# Editing a nanobody against a YdhG-like protein

The starting design was a nanobody (VHH) modelled against a YdhG-like domain-containing protein from Bacteroides reticulotermitis.

Target sequence: MITTDQYYTKFEEPLKGALLALRTYILHTDPAIREGVRYKIPFFYYKEWRLAFLWVKKKNIILGIISDYRLCPDGSKKDGMRMITIDPNEDFEIEIISRELNKQIALYKEASIQS

Starting nanobody: QVQLQESGGGLVQAGGSLRLSCAASERLSSFPVMGWFRQGPGKEREFAAAIVSLFGATYYADSVKGRFTISRDNDKNTVYLQMNSLKPDDTAVYYCAANDDDDDDDPESESYYNYWGQGTQVTVSS

Computed backbone of the complex, before any changes:
Amino acid sequence: MITTDQYYTKFEEPLKGALLALRTYILHTDPAIREGVRYKIPFFYYKEWRLAFLWVKKKNIILGIISDYRLCPDGSKKDGMRMITIDPNEDFEIEIISRELNKQIALYKEASIQS
Amino acid sequence: QVQLQESGGGLVQAGGSLRLSCAASERLSSFPVMGWFRQGPGKEREFAAAIVSLFGATYYADSVKGRFTISRDNDKNTVYLQMNSLKPDDTAVYYCAANDDDDDDDPESESYYNYWGQGTQVTVSS
Repeated sequence: MITTDQYYTKFEEPLKGALLALRTYILHTDPAIREGVRYKIPFFYYKEWRLAFLWVKKKNIILGIISDYRLCPDGSKKDGMRMITIDPNEDFEIEIISRELNKQIALYKEASIQS
Repeated sequence: QVQLQESGGGLVQAGGSLRLSCAASERLSSFPVMGWFRQGPGKEREFAAAIVSLFGATYYADSVKGRFTISRDNDKNTVYLQMNSLKPDDTAVYYCAANDDDDDDDPESESYYNYWGQGTQVTVSS
């Protein structure tokens, strides 16, 4: 089993630096965010709910932002997802990333209060 | 109870193609990962391919990369293994497998999968 730190350090630049920056940004969005490994890639959780993942596809990074199905009223057992493709050679679209992460966290915070 | 039913096996000449199907008794969204394993004569069962339903990532054993393609059809609750350029060494019983846990185990490991089909025989003649 690969650790989260081992995942990031196995890549060469510019992927390694971009992944570490995204990791740091995601973890600092909210103190309740934690990191794990799933499917051999980094996964991020807001408390018990799936929030995001970082997946290297060829030479790009896929940031997936997840809507955990356990908060879906239709009982579909299917997570919602938005994927943002990030070129590690270019500046991040940080405003878009920030908006989507905070939107999803706000939904999770609302669900926590009502539960 | 979860049931996986393989079909599509048979006898084929080297260089030919087959498509295996695995019909699931539940929606594919109930299985974060589905995959195919195979067991050749006198060999241990080995990983062939897997697909992650959440974002569609695929994993392949080195021995089948470029020749096999795993895919899914959510409307039919079916996972496929397209096998091209078949070789006699591909002769095996092919098993469909599924995981329904939030475990972070390796999708290429047999122990990751909770549910297994009965298998379908693929025989590749020289």

Numbering is sequential along each chain and follows no antibody scheme. All structures and binding effects here were computed, and would need experiments to confirm them.

The nanobody sat around a target loop carrying Tyr39 and Lys40. Binder residues Val33, Val52, Phe55 and Pro107 gathered on the tyrosine, while Asp106 and Glu108 formed salt bridges with the lysine. CDR2 also covered a hydrophobic face of the target's strands, made of Ile41, Phe43, Phe53, Trp55 and Met81, and Asp102 in the acidic CDR3 paired with target Arg38 and Arg50.

## Trial 1: S29W, A57F, D102F

Aromatic side chains went into all three CDRs. Binder Ser29 had made no steady contact, Ala57 had rested on target Trp55, and Asp102 had paired with target Arg38 and Arg50.

The variant was predicted to bind more weakly than the start, and could not be placed reliably on the target. Lost salt bridges or crowding at position 57 could be responsible, but the effects were not separated.

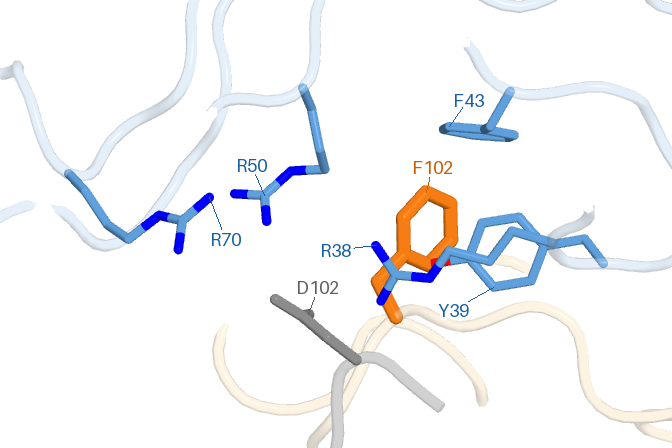
D102F laid onto the earlier pose near target Arg38 and Arg50, with the old side chain gray, the new one orange and target residues blue. Dashes in these pictures mark polar contacts in a single prediction; only those that persist from model to model count as bonds in the text.

## Trial 2: V52K

Lysine replaced Val52 of CDR2, which had packed against target Tyr39.

The modelled interaction got weaker, and no clear binding arrangement emerged. A long, charged side chain was probably a poor substitute for a compact hydrophobic one beside that ring.

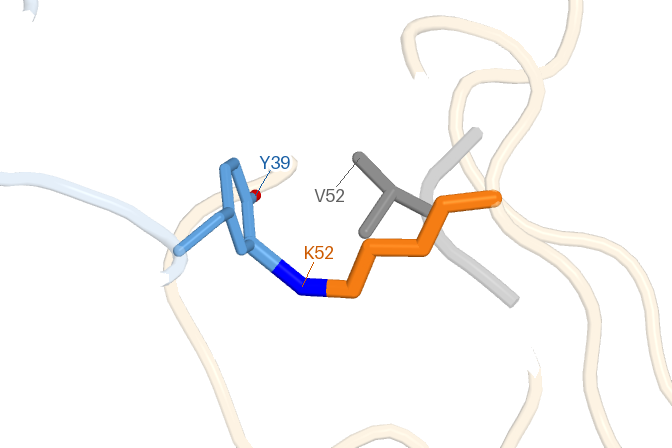
V52K beside target Tyr39.

## Trial 3: F55Y

This edit added a hydroxyl to Phe55 of CDR2, which had sat among target Tyr39, Ile41, Phe53 and Trp55.

Predicted binding weakened, so the start remained the best design so far. The variant's placement was uncertain, but a hydroxyl in such nonpolar surroundings may have had to shed water without finding a hydrogen-bond partner.

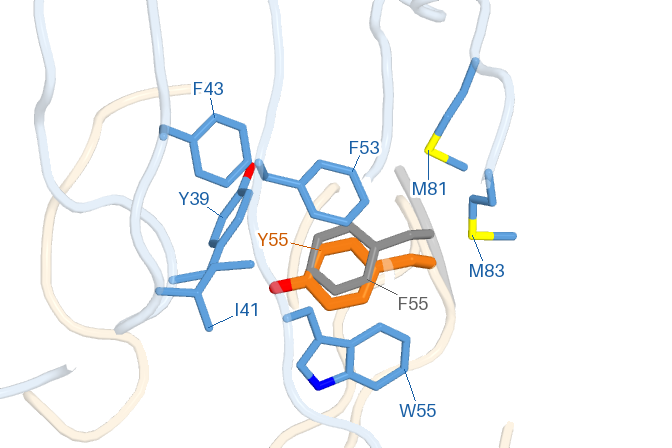
F55Y among target Tyr39, Ile41, Phe53 and Trp55.

## Trial 4: L54M, D104I

In CDR2, Leu54 had packed against target Phe43 and Met81. In CDR3, Asp104 had leaned on target Val37.

With methionine and isoleucine in their places, the design was predicted to bind more tightly, and both edits were carried forward. Met54 kept the leucine's partners and also reached target Asp79. Ile104 lay against target Tyr39 and made a backbone-to-backbone hydrogen bond with it, while binder Asp105 gained similar bonds to target Tyr39 and Lys40. Either the flexible methionine or the new backbone pairing could have supplied the gain.

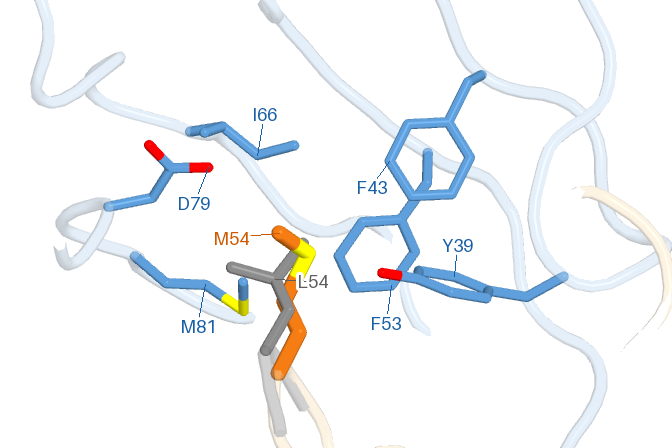
L54M near target Phe43, Asp79 and Met81.

## Trial 5: Y59V

Tyr59 of CDR2, here changed to valine, had rested on target Tyr39 and hydrogen-bonded to its backbone.

The modelled interaction became much weaker than that of the best design so far, with no dependable pose. Valine is short and has no hydroxyl, so it likely gave up both the reach and the hydrogen bond.

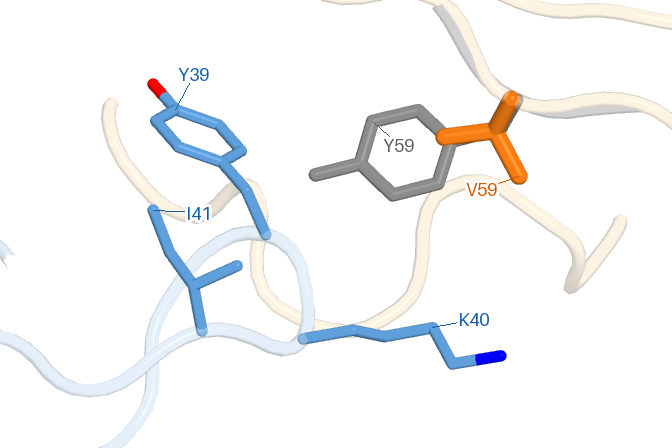
Y59V laid onto the earlier pose beside target Tyr39, Lys40 and Ile41.

## Trial 6: F55I, D102Y

Isoleucine replaced binder Phe55 in the hydrophobic cluster around target Phe53 and Trp55. Tyrosine replaced binder Asp102, which had formed salt bridges with target Arg38 and Arg50.

This variant was predicted to bind far more weakly, and its position on the target was unresolved. A branched side chain probably could not cover the surface that a flat ring had, and tyrosine offered the arginines no negative charge. Either loss may have dominated.

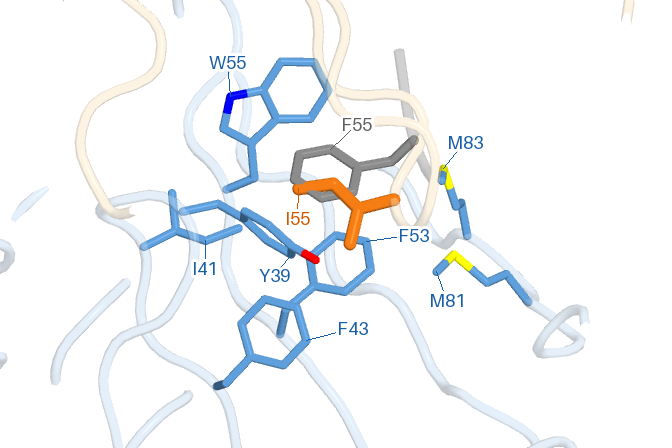
F55I among target Tyr39, Ile41, Phe53 and Trp55.

## Trial 7: G56S, D105H

Gly56 of CDR2 had no lasting contact with the target, whereas the backbone of Asp105 in CDR3 had paired with that of target Tyr39 and Lys40.

Substituting serine and histidine weakened the modelled interaction and left no trustworthy pose. Glycine allows unusual backbone angles and aspartate often stabilizes turns, so either edit may have disturbed a loop's shape.

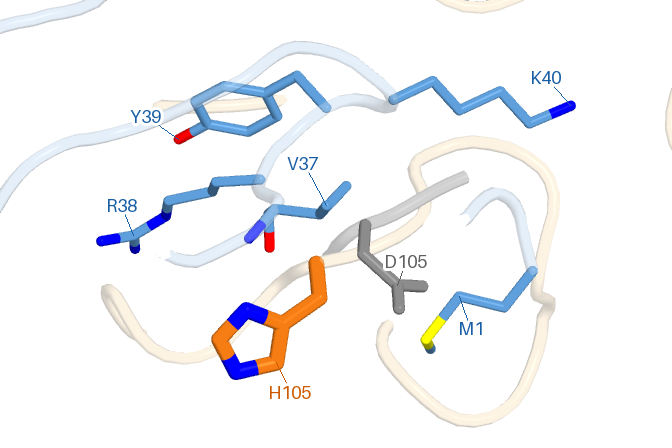
D105H near target Arg38, Tyr39 and Lys40.

## Trial 8: D101S, I104D, E108D

These edits all fell in CDR3. Asp101 had no steady partner, Ile104 had held target Tyr39, and Glu108 had formed a salt bridge with target Lys40.

Predicted binding was essentially unchanged, and the edits were not kept. Ser101 found no partner either, Asp108 preserved the salt bridge, and Asp104 only grazed target Val37 and Arg38. Binder Asp105 lost its backbone bonds, and Tyr59 its packing on target Tyr39. That hints that the backbone pairing from trial 4 was dispensable, though the other edits could have offset its loss.

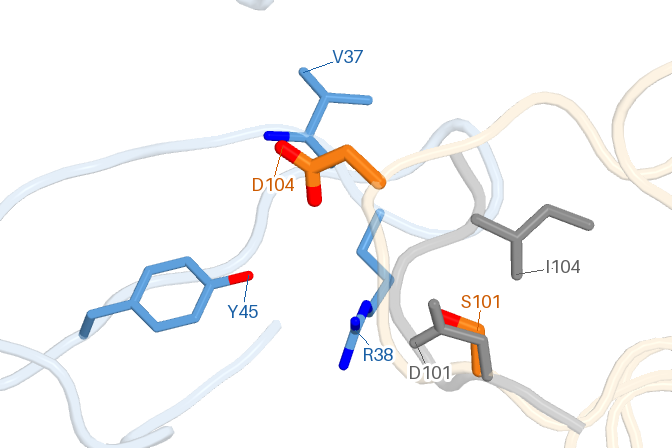
I104D and D101S, with the old binder laid onto the new pose and target Val37, Arg38 and Tyr45 drawn.

## Trial 9: I104V, P107F

Binder Ile104, which had lain on target Tyr39, was trimmed to valine. Binder Pro107, which had packed against target Tyr39 and Lys40, became phenylalanine.

The modelled interaction got stronger, making this the best design so far. Phe107 kept the proline's partners, Val104 made no steady contact, and binder Asp105 settled against target Arg38. Some contacts disappeared, including the salt bridge from binder Asp102 to target Arg50. A broader ring over the tyrosine and the lysine's carbon chain plausibly helped, although P107F was never tested alone.

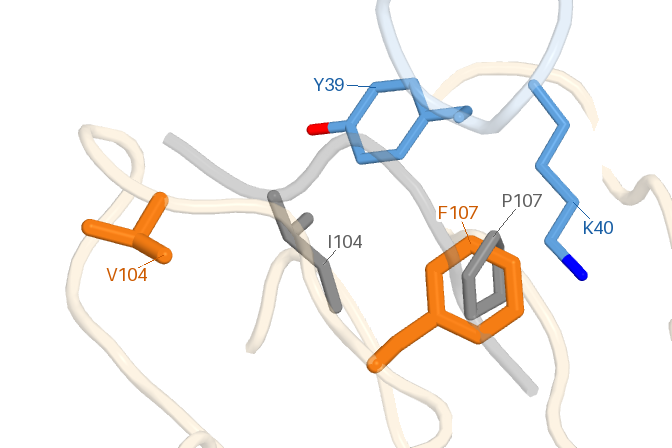
P107F and I104V with target Tyr39 and Lys40.

## Trial 10: P32M, D103K, F107Y

Pro32 of CDR1 had only brushed target Tyr39, and Asp103 of CDR3 had lightly touched target Arg38. Binder Phe107 had covered target Tyr39 and Lys40.

The edited design was predicted to bind more weakly, and its pose shifted. Met32 had no steady contact, Lys103 made a backbone hydrogen bond to target Arg38, and Tyr107 kept only target Tyr39. Binder Phe31 moved onto target Tyr39, Phe43 and Met81, while Met54, Ala57 and Tyr59 all lost contacts. The loosening of CDR2 may have outweighed what CDR1 gained.

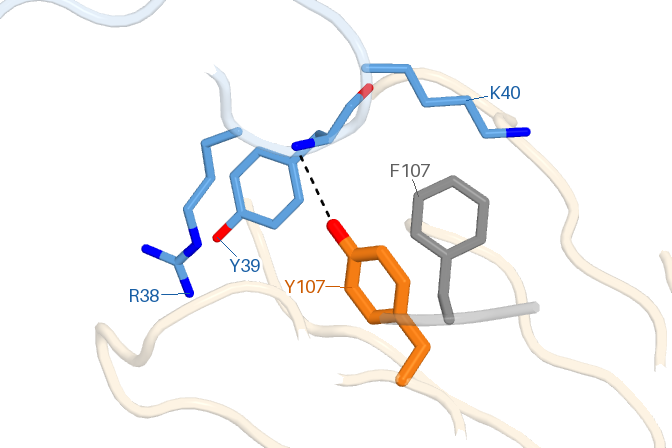
F107Y beside target Arg38, Tyr39 and Lys40.

## Trial 11: M54Y, F107Y

Tyrosine replaced both binder Met54, which had rested on target Phe43 and Met81, and binder Phe107, which had lain across target Tyr39 and Lys40.

Predicted binding fell sharply. Yet Tyr54 touched more of the target, including Tyr39 and Ile66, and hydrogen-bonded to Arg50 and Asp79. Binder Tyr107 again lost target Lys40. These contacts do not readily explain so large a drop, though burying polar groups may have been costly.

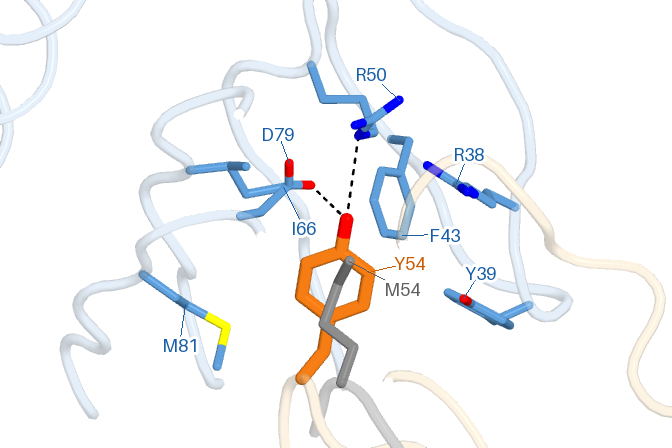
M54Y among target Phe43, Arg50, Ile66, Asp79 and Met81.

## Trial 12: F55E

Glutamate took the place of binder Phe55, which had still been nestled against target Tyr39, Ile41, Phe53 and Trp55.

The modelled interaction got far weaker, and the binder could not be positioned with confidence. Burying a charge in that patch would be expensive. Together with the tyrosine and isoleucine variants, this suggests that the site prefers a side chain that is both aromatic and nonpolar.

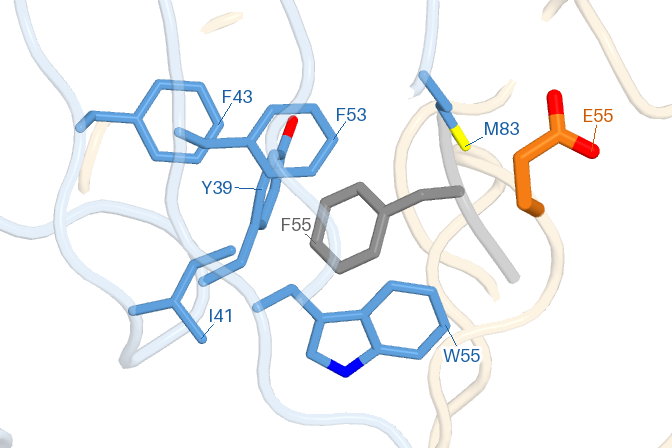
F55E laid onto the earlier pose among target Tyr39, Ile41, Phe53 and Trp55.

## Trial 13: P32A, D101S, V104D

Pro32 of CDR1 had made only glancing contact with target Tyr39. In CDR3, neither Asp101 nor Val104 had a steady partner.

The new design was predicted to bind more tightly, and all three edits were kept. Ala32 and Asp104 touched the target only lightly, but Ser101 packed against target Lys77. Binder Ser29 and Phe31 gained backbone hydrogen bonds to target Lys78, and the backbone of binder Asp102 paired with that of target Lys77. Engaging this second target loop probably helped. Ser101 and Asp104 had brought no gain in trial 8, so removing the proline may have mattered, though the designs also differed elsewhere.

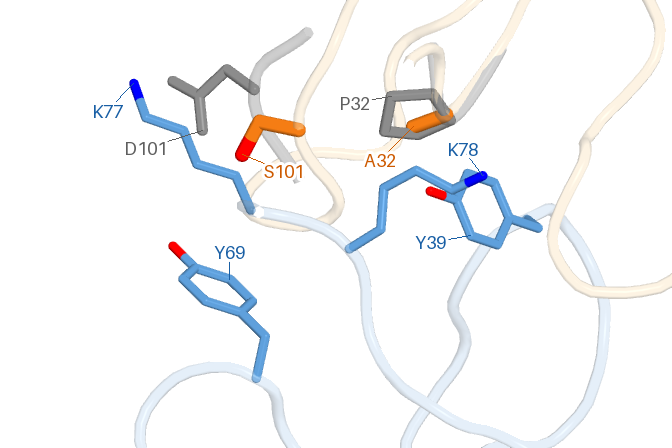
D101S and P32A, with the old binder laid onto the new pose near target Tyr39, Lys77 and Lys78.

## Trial 14: A57G

This edit removed the methyl group of Ala57 in CDR2, which had rested on target Trp55.

The modelled interaction strengthened, and the edit was carried forward. Gly57 only skimmed the tryptophan and nothing new appeared, so the contacts leave the gain unexplained. Glycine may have eased crowding or backbone strain.

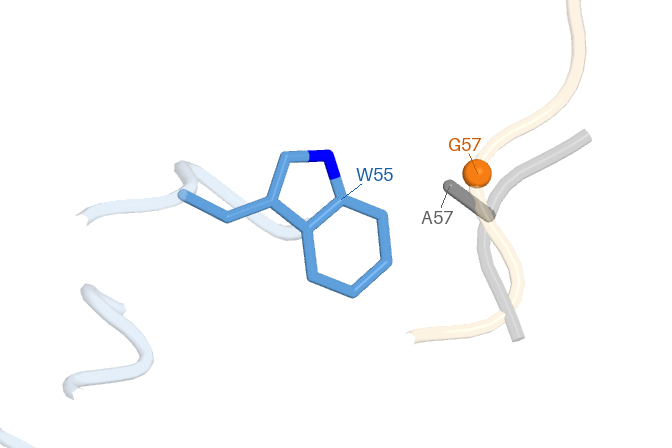
A57G beside target Trp55.

## Trial 15: S29F, D105I

Ser29 of CDR1 had made a backbone hydrogen bond to target Lys78. Asp105 of CDR3 had packed against target Arg38 and Tyr39 and hydrogen-bonded to the latter's backbone.

With both made hydrophobic, the design was predicted to bind much more weakly and was set aside. In a shifted pose, Phe29 lay on target Tyr69 and Lys77, and Ile105 kept only packing on target Tyr39. Binder Asp102 traded a backbone bond to target Arg38 for a salt bridge, while Phe31 and Ser101 lost their hold on target Lys78 and Lys77. The new contacts apparently could not make up for the lost hydrogen bonds.

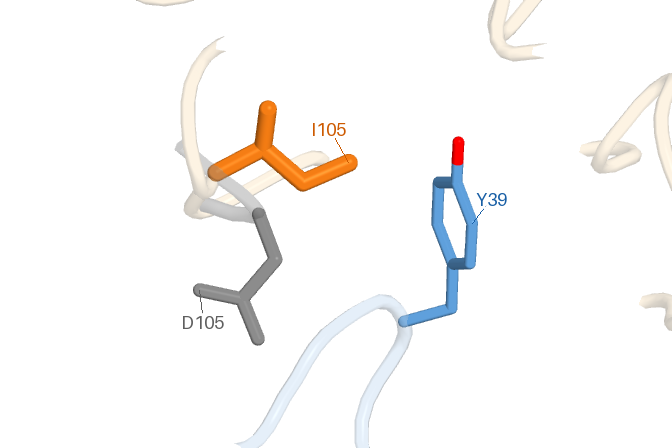
D105I near target Tyr39, with the old binder laid onto the new pose.

## The final design

The best design overall came from trial 14 and was predicted to bind far more tightly than the start, with a confidently modelled interface. It carried P32A, L54M, A57G, D101S and P107F, while position 104 had returned to aspartate.

Final nanobody: QVQLQESGGGLVQAGGSLRLSCAASERLSSFAVMGWFRQGPGKEREFAAAIVSMFGGTYYADSVKGRFTISRDNDKNTVYLQMNSLKPDDTAVYYCAANDSDDDDDFESESYYNYWGQGTQVTVSS

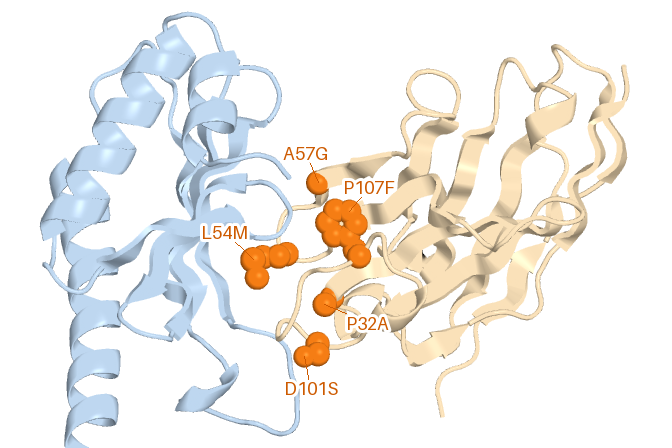
The final complex, with the target pale blue, the binder pale orange and side chains that differ from the start as orange spheres.

## What this target wants from a binder

The predictions favored nonpolar packing around target Tyr39 and across the neighboring strands. On the binder, that meant phenylalanine at 55, flexible methionine at 54, compact valines at 33 and 52, and probably phenylalanine at 107. Tyr59 supplied a hydrogen bond to the target backbone, and glycine suited position 57.

Around that core, the favored design stayed polar. Binder Asp102, Asp103 and Asp105 formed hydrogen bonds around target Arg38 and Tyr39, and an acid at 108 paired with target Lys40. Small residues at 29, 32 and 101 accompanied backbone bonds to target Lys77 and Lys78, while position 104 appeared tolerant.

The predictions argued against lysine at 52, a hydroxyl or negative charge at 55, and a short side chain at 59. Less certainly, because the edits came in combinations, they also disfavored tyrosine at 54 or 107, aromatics at 29, 57 or 102, and replacing Asp105.